Scientist: The target is an isochorismatase-like domain-containing protein from Bacilli, possibly a single domain of it: MKALIVIDYTFDFVEGRLPCGQPAIDIEGRISELTEQFVQAGDDVVMAVDLHDDEDAYHPEHRLFPPHNIRGTAGRQLYGKLDEVYQANRDSIYWMDKTRYSAFCGTDLELRLRARGIQELHLVGVCTLSLWKCA

The starting design is a 65-residue minibinder: SIFRIVALLPDGSELTVWLDERGRIHARKSDEPDEDDLVLSPDGRSVTVRDKNGNIHTVPWLNRQ

This is the structural model for those sequences.
Amino acid sequence: MKALIVIDYTFDFVEGRLPCGQPAIDIEGRISELTEQFVQAGDDVVMAVDLHDDEDAYHPEHRLFPPHNIRGTAGRQLYGKLDEVYQANRDSIYWMDKTRYSAFCGTDLELRLRARGIQELHLVGVCTLSLWKCA
Amino acid sequence: SIFRIVALLPDGSELTVWLDERGRIHARKSDEPDEDDLVLSPDGRSVTVRDKNGNIHTVPWLNRQ
Repeated sequence: MKALIVIDYTFDFVEGRLPCGQPAIDIEGRISELTEQFVQAGDDVVMAVDLHDDEDAYHPEHRLFPPHNIRGTAGRQLYGKLDEVYQANRDSIYWMDKTRYSAFCGTDLELRLRARGIQELHLVGVCTLSLWKCA
Repeated sequence: SIFRIVALLPDGSELTVWLDERGRIHARKSDEPDEDDLVLSPDGRSVTVRDKNGNIHTVPWLNRQ
């Protein structure tokens, strides 16, 4: 069993409040296809989705970036075709909120991967360089 | 333990990071030679790779016995 970790592919990070630019738009098809392929193969799929609360002065990003991926806002929706794939496969895809750059920081991701004996990890999405920055 | 990580980079290429049979960490970007500029974090939780264009990629690594 492999795992696909889809990182931060939300409206706010593609076209919304903190956009990552054209490269993020360009991968929509590829990310959606990979997600379907991993689901159909019976491999593990995780949506690692950035989550902020409005006015959280204790978040490391508080003064660095404009508000984005705020709880309860449309900016947290998966972008475009990926949202359609997620909605069609909700029973097979793990939605995991993350509150730090690293998807391992303050989450159950490591436990999930070890419990499933996963030895091969695939990473896709935006800001993939943020997975390992745990404060 | 994770032995292999494949990251899809923004330029459409793949960065692969893996352990060999002796426990050494390697990286390769798509069809390029192995990357020589590798740094394992002090806590063993990430690997940083500088590609030939000077771009920095950091991928998670789960060091477990």

How does it sit?

Colleague: The binder's first strand pairs with a target strand, making backbone hydrogen bonds from Gln119 to Leu123. Binder Pro60 rests against target Phe104, Leu123 and Trp132, and binder Leu62 against Phe104 and Glu110. Binder Glu14 forms a salt bridge with target Arg30. All structures here are computed models, and all outcomes are predictions drawn from them, not measurements.

Scientist: The first round combines I2V and P60Q. What happens?

Colleague: Predicted affinity is about the same, so the starting design remains the incumbent. Both positions give up most of their contact, the pose shifts, and the salt bridge to target Arg30 breaks. New contacts from binder Ser1 and Phe3 to target Arg114 may compensate.

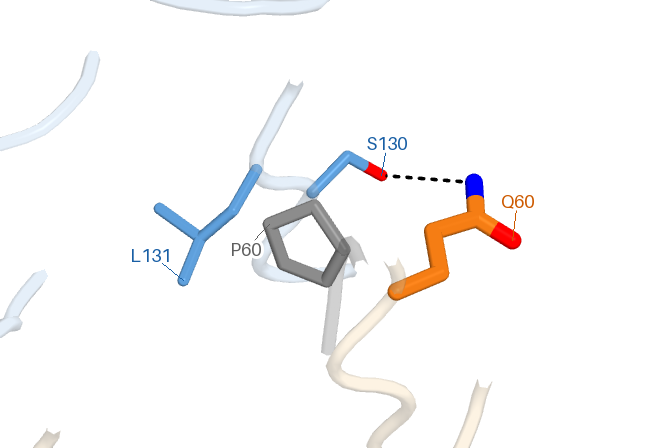
P60Q near target Ser130 and Leu131, with the old binder overlaid on the new pose, the old side chain gray, the new orange and target residues blue. Only one of the repeated predictions is pictured each time, with dashes for its possible hydrogen bonds; some don't hold up in repeat predictions, and the text doesn't count them.

Scientist: What about F3N, in the loop before the first strand?

Colleague: It is strongly favored by the calculation and becomes the incumbent. Asparagine keeps the backbone hydrogen bond to target Gln119 but loses phenylalanine's packing there. Meanwhile, binder Ile2 reaches target Leu113, and binder Ile5 reaches Leu121. Removing a bulky ring beside a polar residue may let its hydrophobic neighbors settle closer.

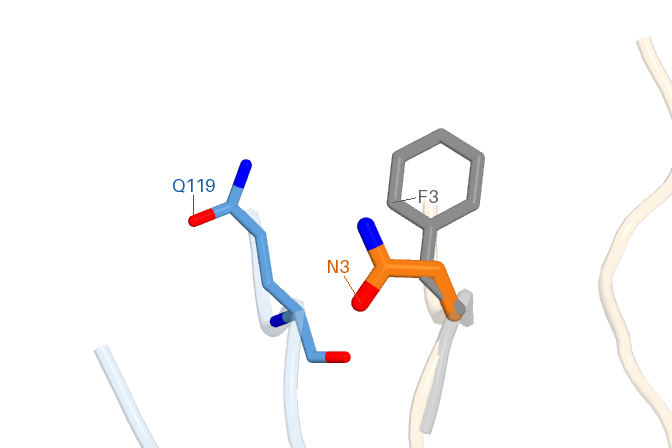
F3N beside target Gln119.

Scientist: And I5V, within that strand?

Colleague: The calculation is essentially indifferent, and the incumbent stays. Valine still touches target Leu123 but no longer Leu121. Binder Ala7 gains contact with Leu123, while binder Ile2 leaves Leu113. Both side chains are hydrophobic and suit strands, which may explain the even trade.

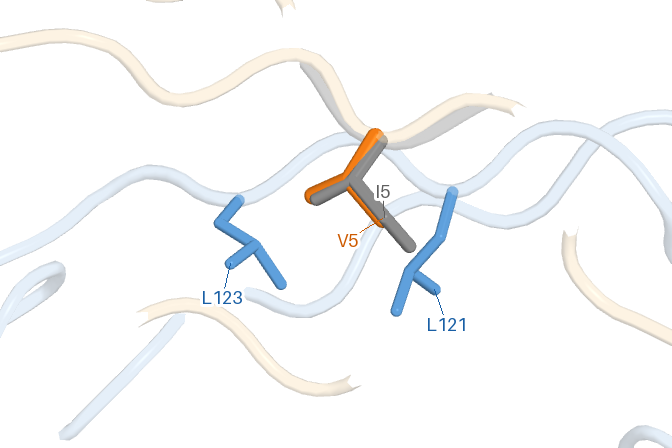
I5V with target Leu121 and Leu123.

Scientist: Suppose I5V comes with N63G.

Colleague: The modelled interface improves, and both edits are carried forward. Valine behaves as before. In the binder's C-terminal loop, Asn63 has no steady contact, whereas Gly63 makes a backbone hydrogen bond to target Arg114, replacing one from binder Leu62. Since I5V alone is neutral, glycine is the likely contributor, perhaps because it allows backbone angles that other residues resist.

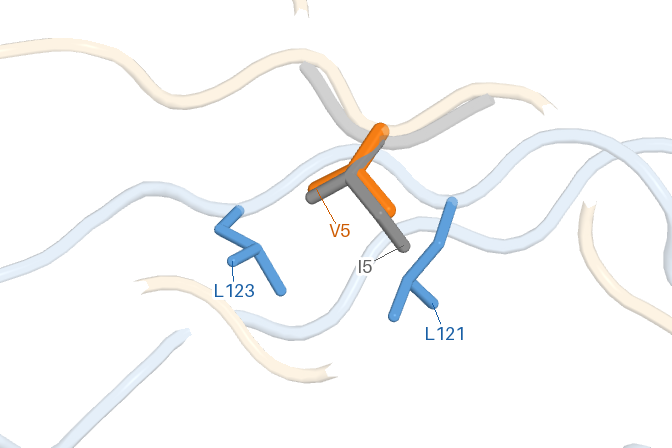
I5V, from the paired edits, with target Leu121 and Leu123.

Scientist: How do P10L and P60Q fare together?

Colleague: They are expected to hurt, so neither is kept. Leu10 makes fuller contact with target Pro23 than proline does. But Gln60 only grazes target Leu131 and Trp132, abandoning Phe104 and Leu123. The pose shifts, and binder Arg45 loses its salt bridge to target Glu110. A polar side chain may suit that hydrophobic patch poorly, though the two effects can't be separated.

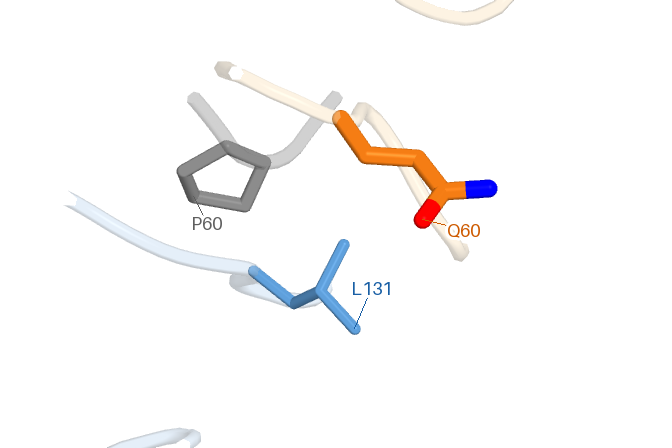
P60Q near target Leu131, with the old binder overlaid on the new pose.

Scientist: And A7I with P60S?

Colleague: Predicted affinity is lower, and the incumbent holds. Ile7 touches target Leu123 just as alanine does, while Ser60 keeps only a faint contact with target Trp132. Again the pose moves and the bridge to Glu110 breaks, and binder Leu62 leaves target Phe104. Proline's rigid, nonpolar ring may help seat this region, but the larger Ile7 could share the blame.

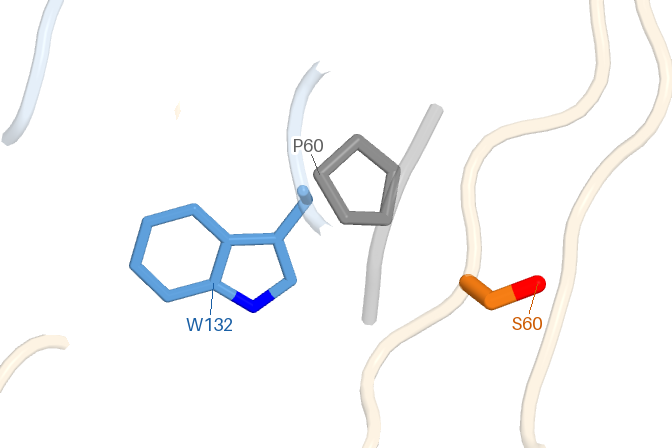
P60S near target Trp132, with the old binder overlaid on the new pose.

Scientist: What does R4N do in the first strand?

Colleague: The calculation disfavors it, and Arg4 stays. Both residues hydrogen-bond through their backbone to target Gln119 and Leu121 and lie against Glu120, so the contacts don't explain the drop. Arginine's positive charge may complement Glu120, although no salt bridge appears.

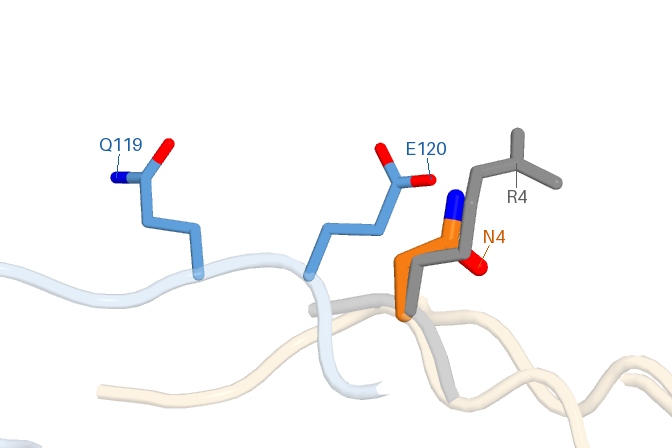
R4N beside target Gln119 and Glu120.

Scientist: What about Q65L, at the C-terminus?

Colleague: Predicted affinity hardly moves, and the edit is dropped. Glutamine and leucine both rest against target Arg114, so extra hydrophobicity seems to add little here.

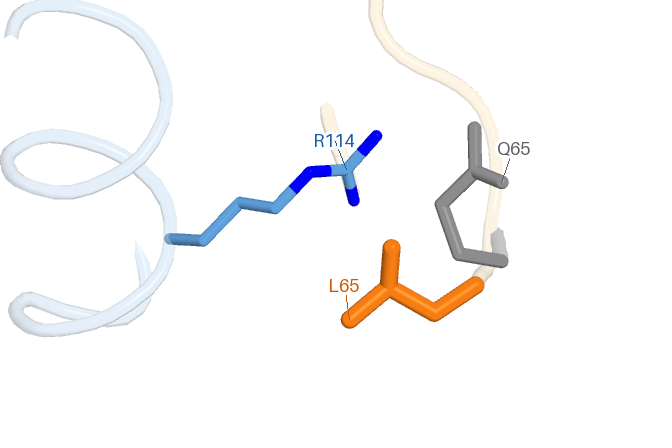
Q65L beside target Arg114.

Scientist: Next come R4Y and G63D.

Colleague: The modelled interface deteriorates sharply, leaving the incumbent in place. Tyr4 preserves arginine's contacts, and Asp63 keeps the backbone bond to target Arg114. Binder Pro60 gains target Leu121, while binder Ile2 loses Gln119. Those changes hardly explain so large a fall. The lost positive charge and the lost glycine flexibility are both plausible causes.

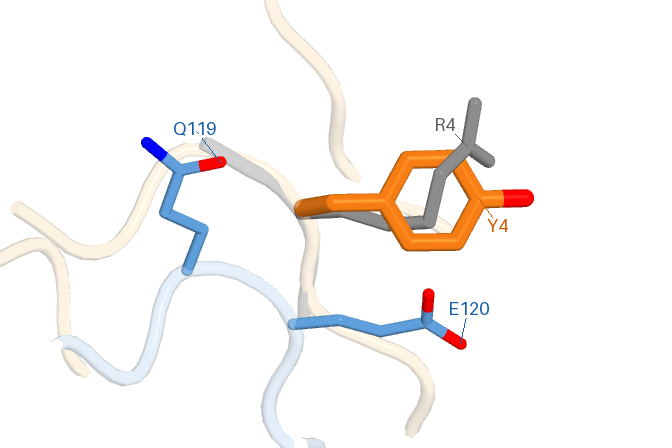
R4Y beside target Gln119 and Glu120.

Scientist: How does L62V do in the C-terminal loop?

Colleague: It is expected to hurt, so leucine remains. Valine still meets target Phe104 and Glu110, but neighboring binder Gly63 loses its hydrogen bond to target Arg114. A shorter side chain that branches near the backbone may pull the loop out of position.

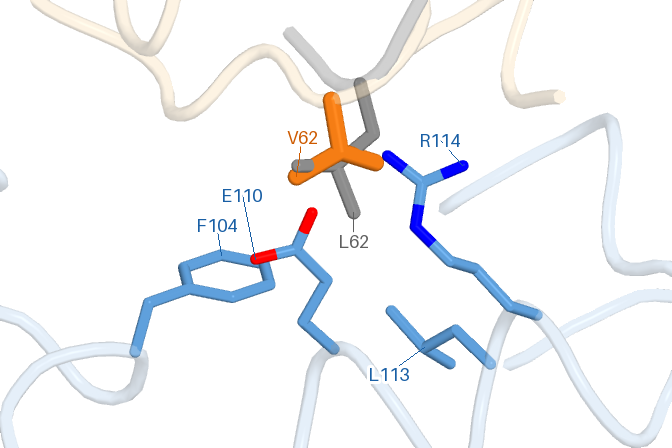
L62V among target Phe104, Glu110, Leu113 and Arg114.

Scientist: And V6K, in the middle of the paired strand?

Colleague: The prediction is about level, and the incumbent is unchanged. Like valine, lysine makes backbone bonds to target Leu121 and Leu123 and lies against His122. This position appears to contribute mainly through its backbone.

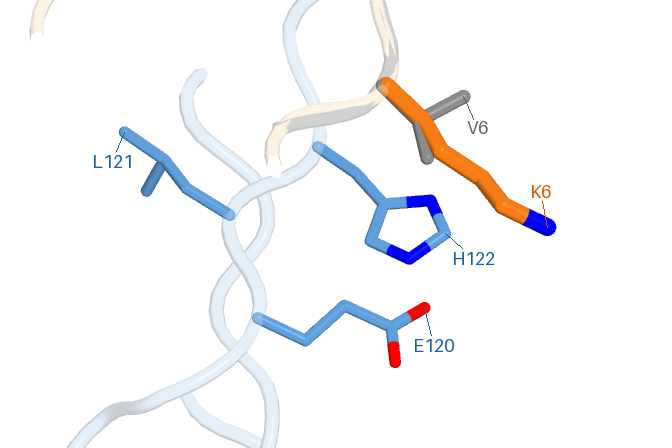
V6K with target Glu120, Leu121 and His122.

Scientist: What of V59I with Q65D?

Colleague: Together they make no real difference to predicted affinity, and neither is kept. Position 59 trades light contact with target Leu123 and Trp132 for equally light contact with Leu129. Asp65 stays against target Arg114 and adds a salt bridge. At a chain end, that attraction may be offset by lost mobility and hydration.

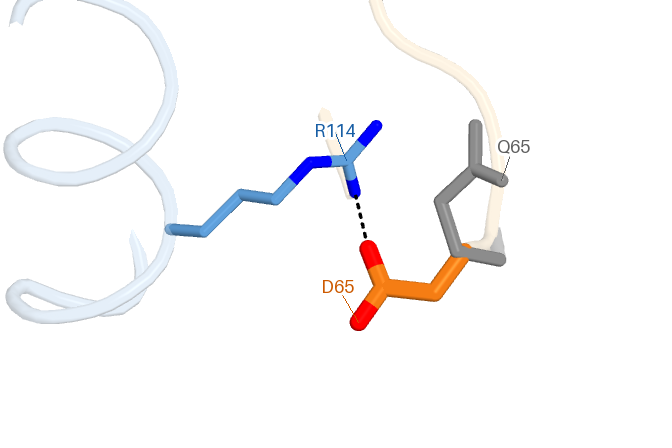
Q65D beside target Arg114.

Scientist: Now I25L in the binder's third strand, with D36S in a loop?

Colleague: Predicted affinity is higher, making this the incumbent. Neither position steadily touches the target before or after, so contacts offer no explanation. The effect could come through the binder's fold or its reduced negative charge, and neither edit can be credited alone.

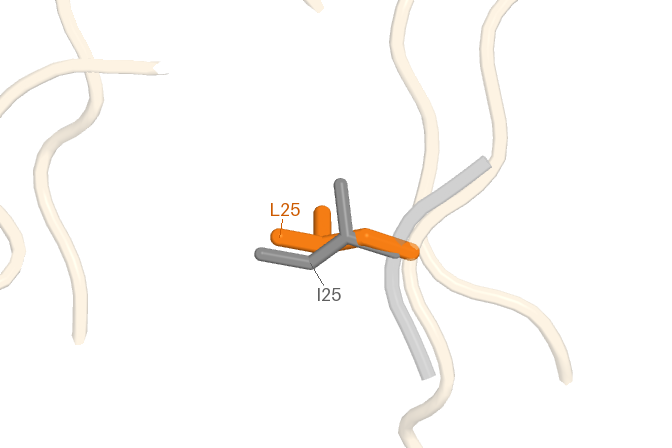
I25L, with no target residue near enough to draw.

Scientist: What happens when R4N is paired with I56Y?

Colleague: The pair is disfavored by the calculation and set aside. Asn4 retains arginine's contacts, and Tyr56 brushes target Leu129, where isoleucine has no steady contact. Binder Thr58 gains target Trp132, but binder Arg45 comes close to the like-charged target Arg114. The result agrees with R4N alone, leaving tyrosine's effect unclear.

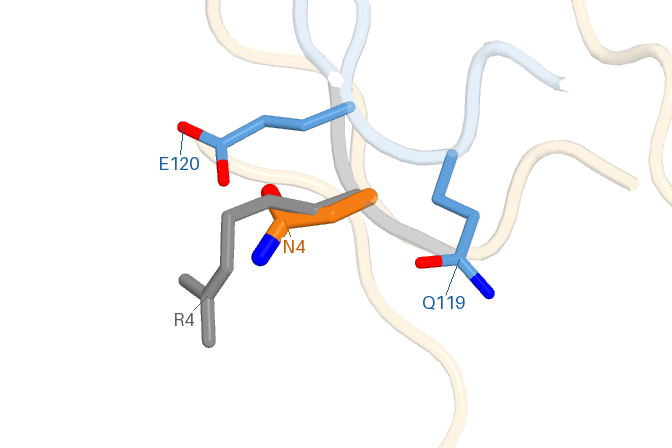
R4N, from the paired edits, beside target Gln119 and Glu120.

Scientist: And I2V with L8A?

Colleague: The modelled interface is about as good, and the incumbent stays. Val2 keeps target Gln119 but loses Ile118. Ala8 loses target Arg30 while keeping Val124 and the backbone bond to Leu123. Both ends of the strand seem to tolerate smaller nonpolar residues while the pairing survives.

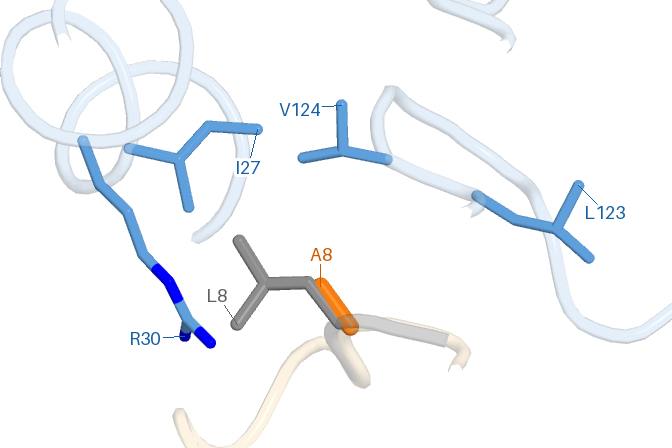
L8A among target Ile27, Arg30, Leu123 and Val124.

Scientist: What about I2R?

Colleague: Predicted affinity is far lower, so isoleucine stays. Arginine loses target Ile118 and only skims Gln119, and binder Asn3 loses its backbone bond to Gln119. Binder Leu62 gains a backbone bond to target Arg114 but leaves Phe104 and Glu110. Since valine also loses Ile118 without evident cost, the likelier problem is a long, charged side chain disturbing both the strand's end and the C-terminal loop.

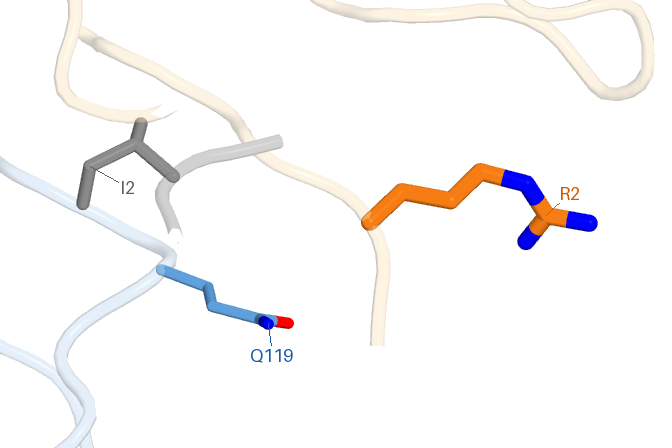
I2R near target Gln119, with the old binder overlaid on the new pose.

Scientist: Which design is best overall?

Colleague: The one carrying F3N, I5V, I25L, D36S and N63G. Its predicted affinity is far higher than the starting design's, and its interface is modelled with confidence: SINRVVALLPDGSELTVWLDERGRLHARKSDEPDESDLVLSPDGRSVTVRDKNGNIHTVPWLGRQ

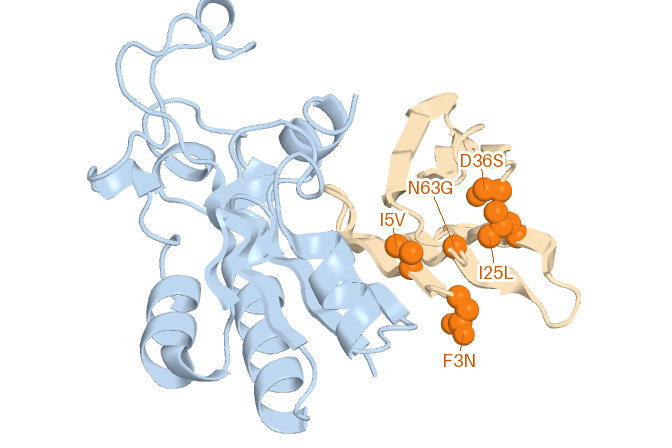
The final complex, with the target pale blue, the binder pale orange and side chains differing from the start as orange spheres.

Scientist: So what does this target want from a binder?

Colleague: The predictions favor a strand, roughly binder positions 3 to 8, pairing with target Gln119 through Leu123. They favor isoleucine or valine at 2, asparagine over phenylalanine at 3, arginine at 4 beside target Glu120, and a branched hydrophobic residue at 5 against Leu123. Positions 6, 8 and 65 look more forgiving.

In the C-terminal region, they favor Pro60 and Leu62 against target Phe104, with Gly63 bonding to target Arg114. Salt bridges from binder Glu14 to target Arg30 and from binder Arg45 to target Glu110 accompany these contacts. Leu25 and Ser36 are favored as a pair, for unclear reasons.

The calculations argue against arginine at 2, losing arginine at 4, and valine at 62. Polar residues at 60 and aspartate at 63 also look risky, though that evidence comes only from paired edits, and one pair containing P60Q is neutral.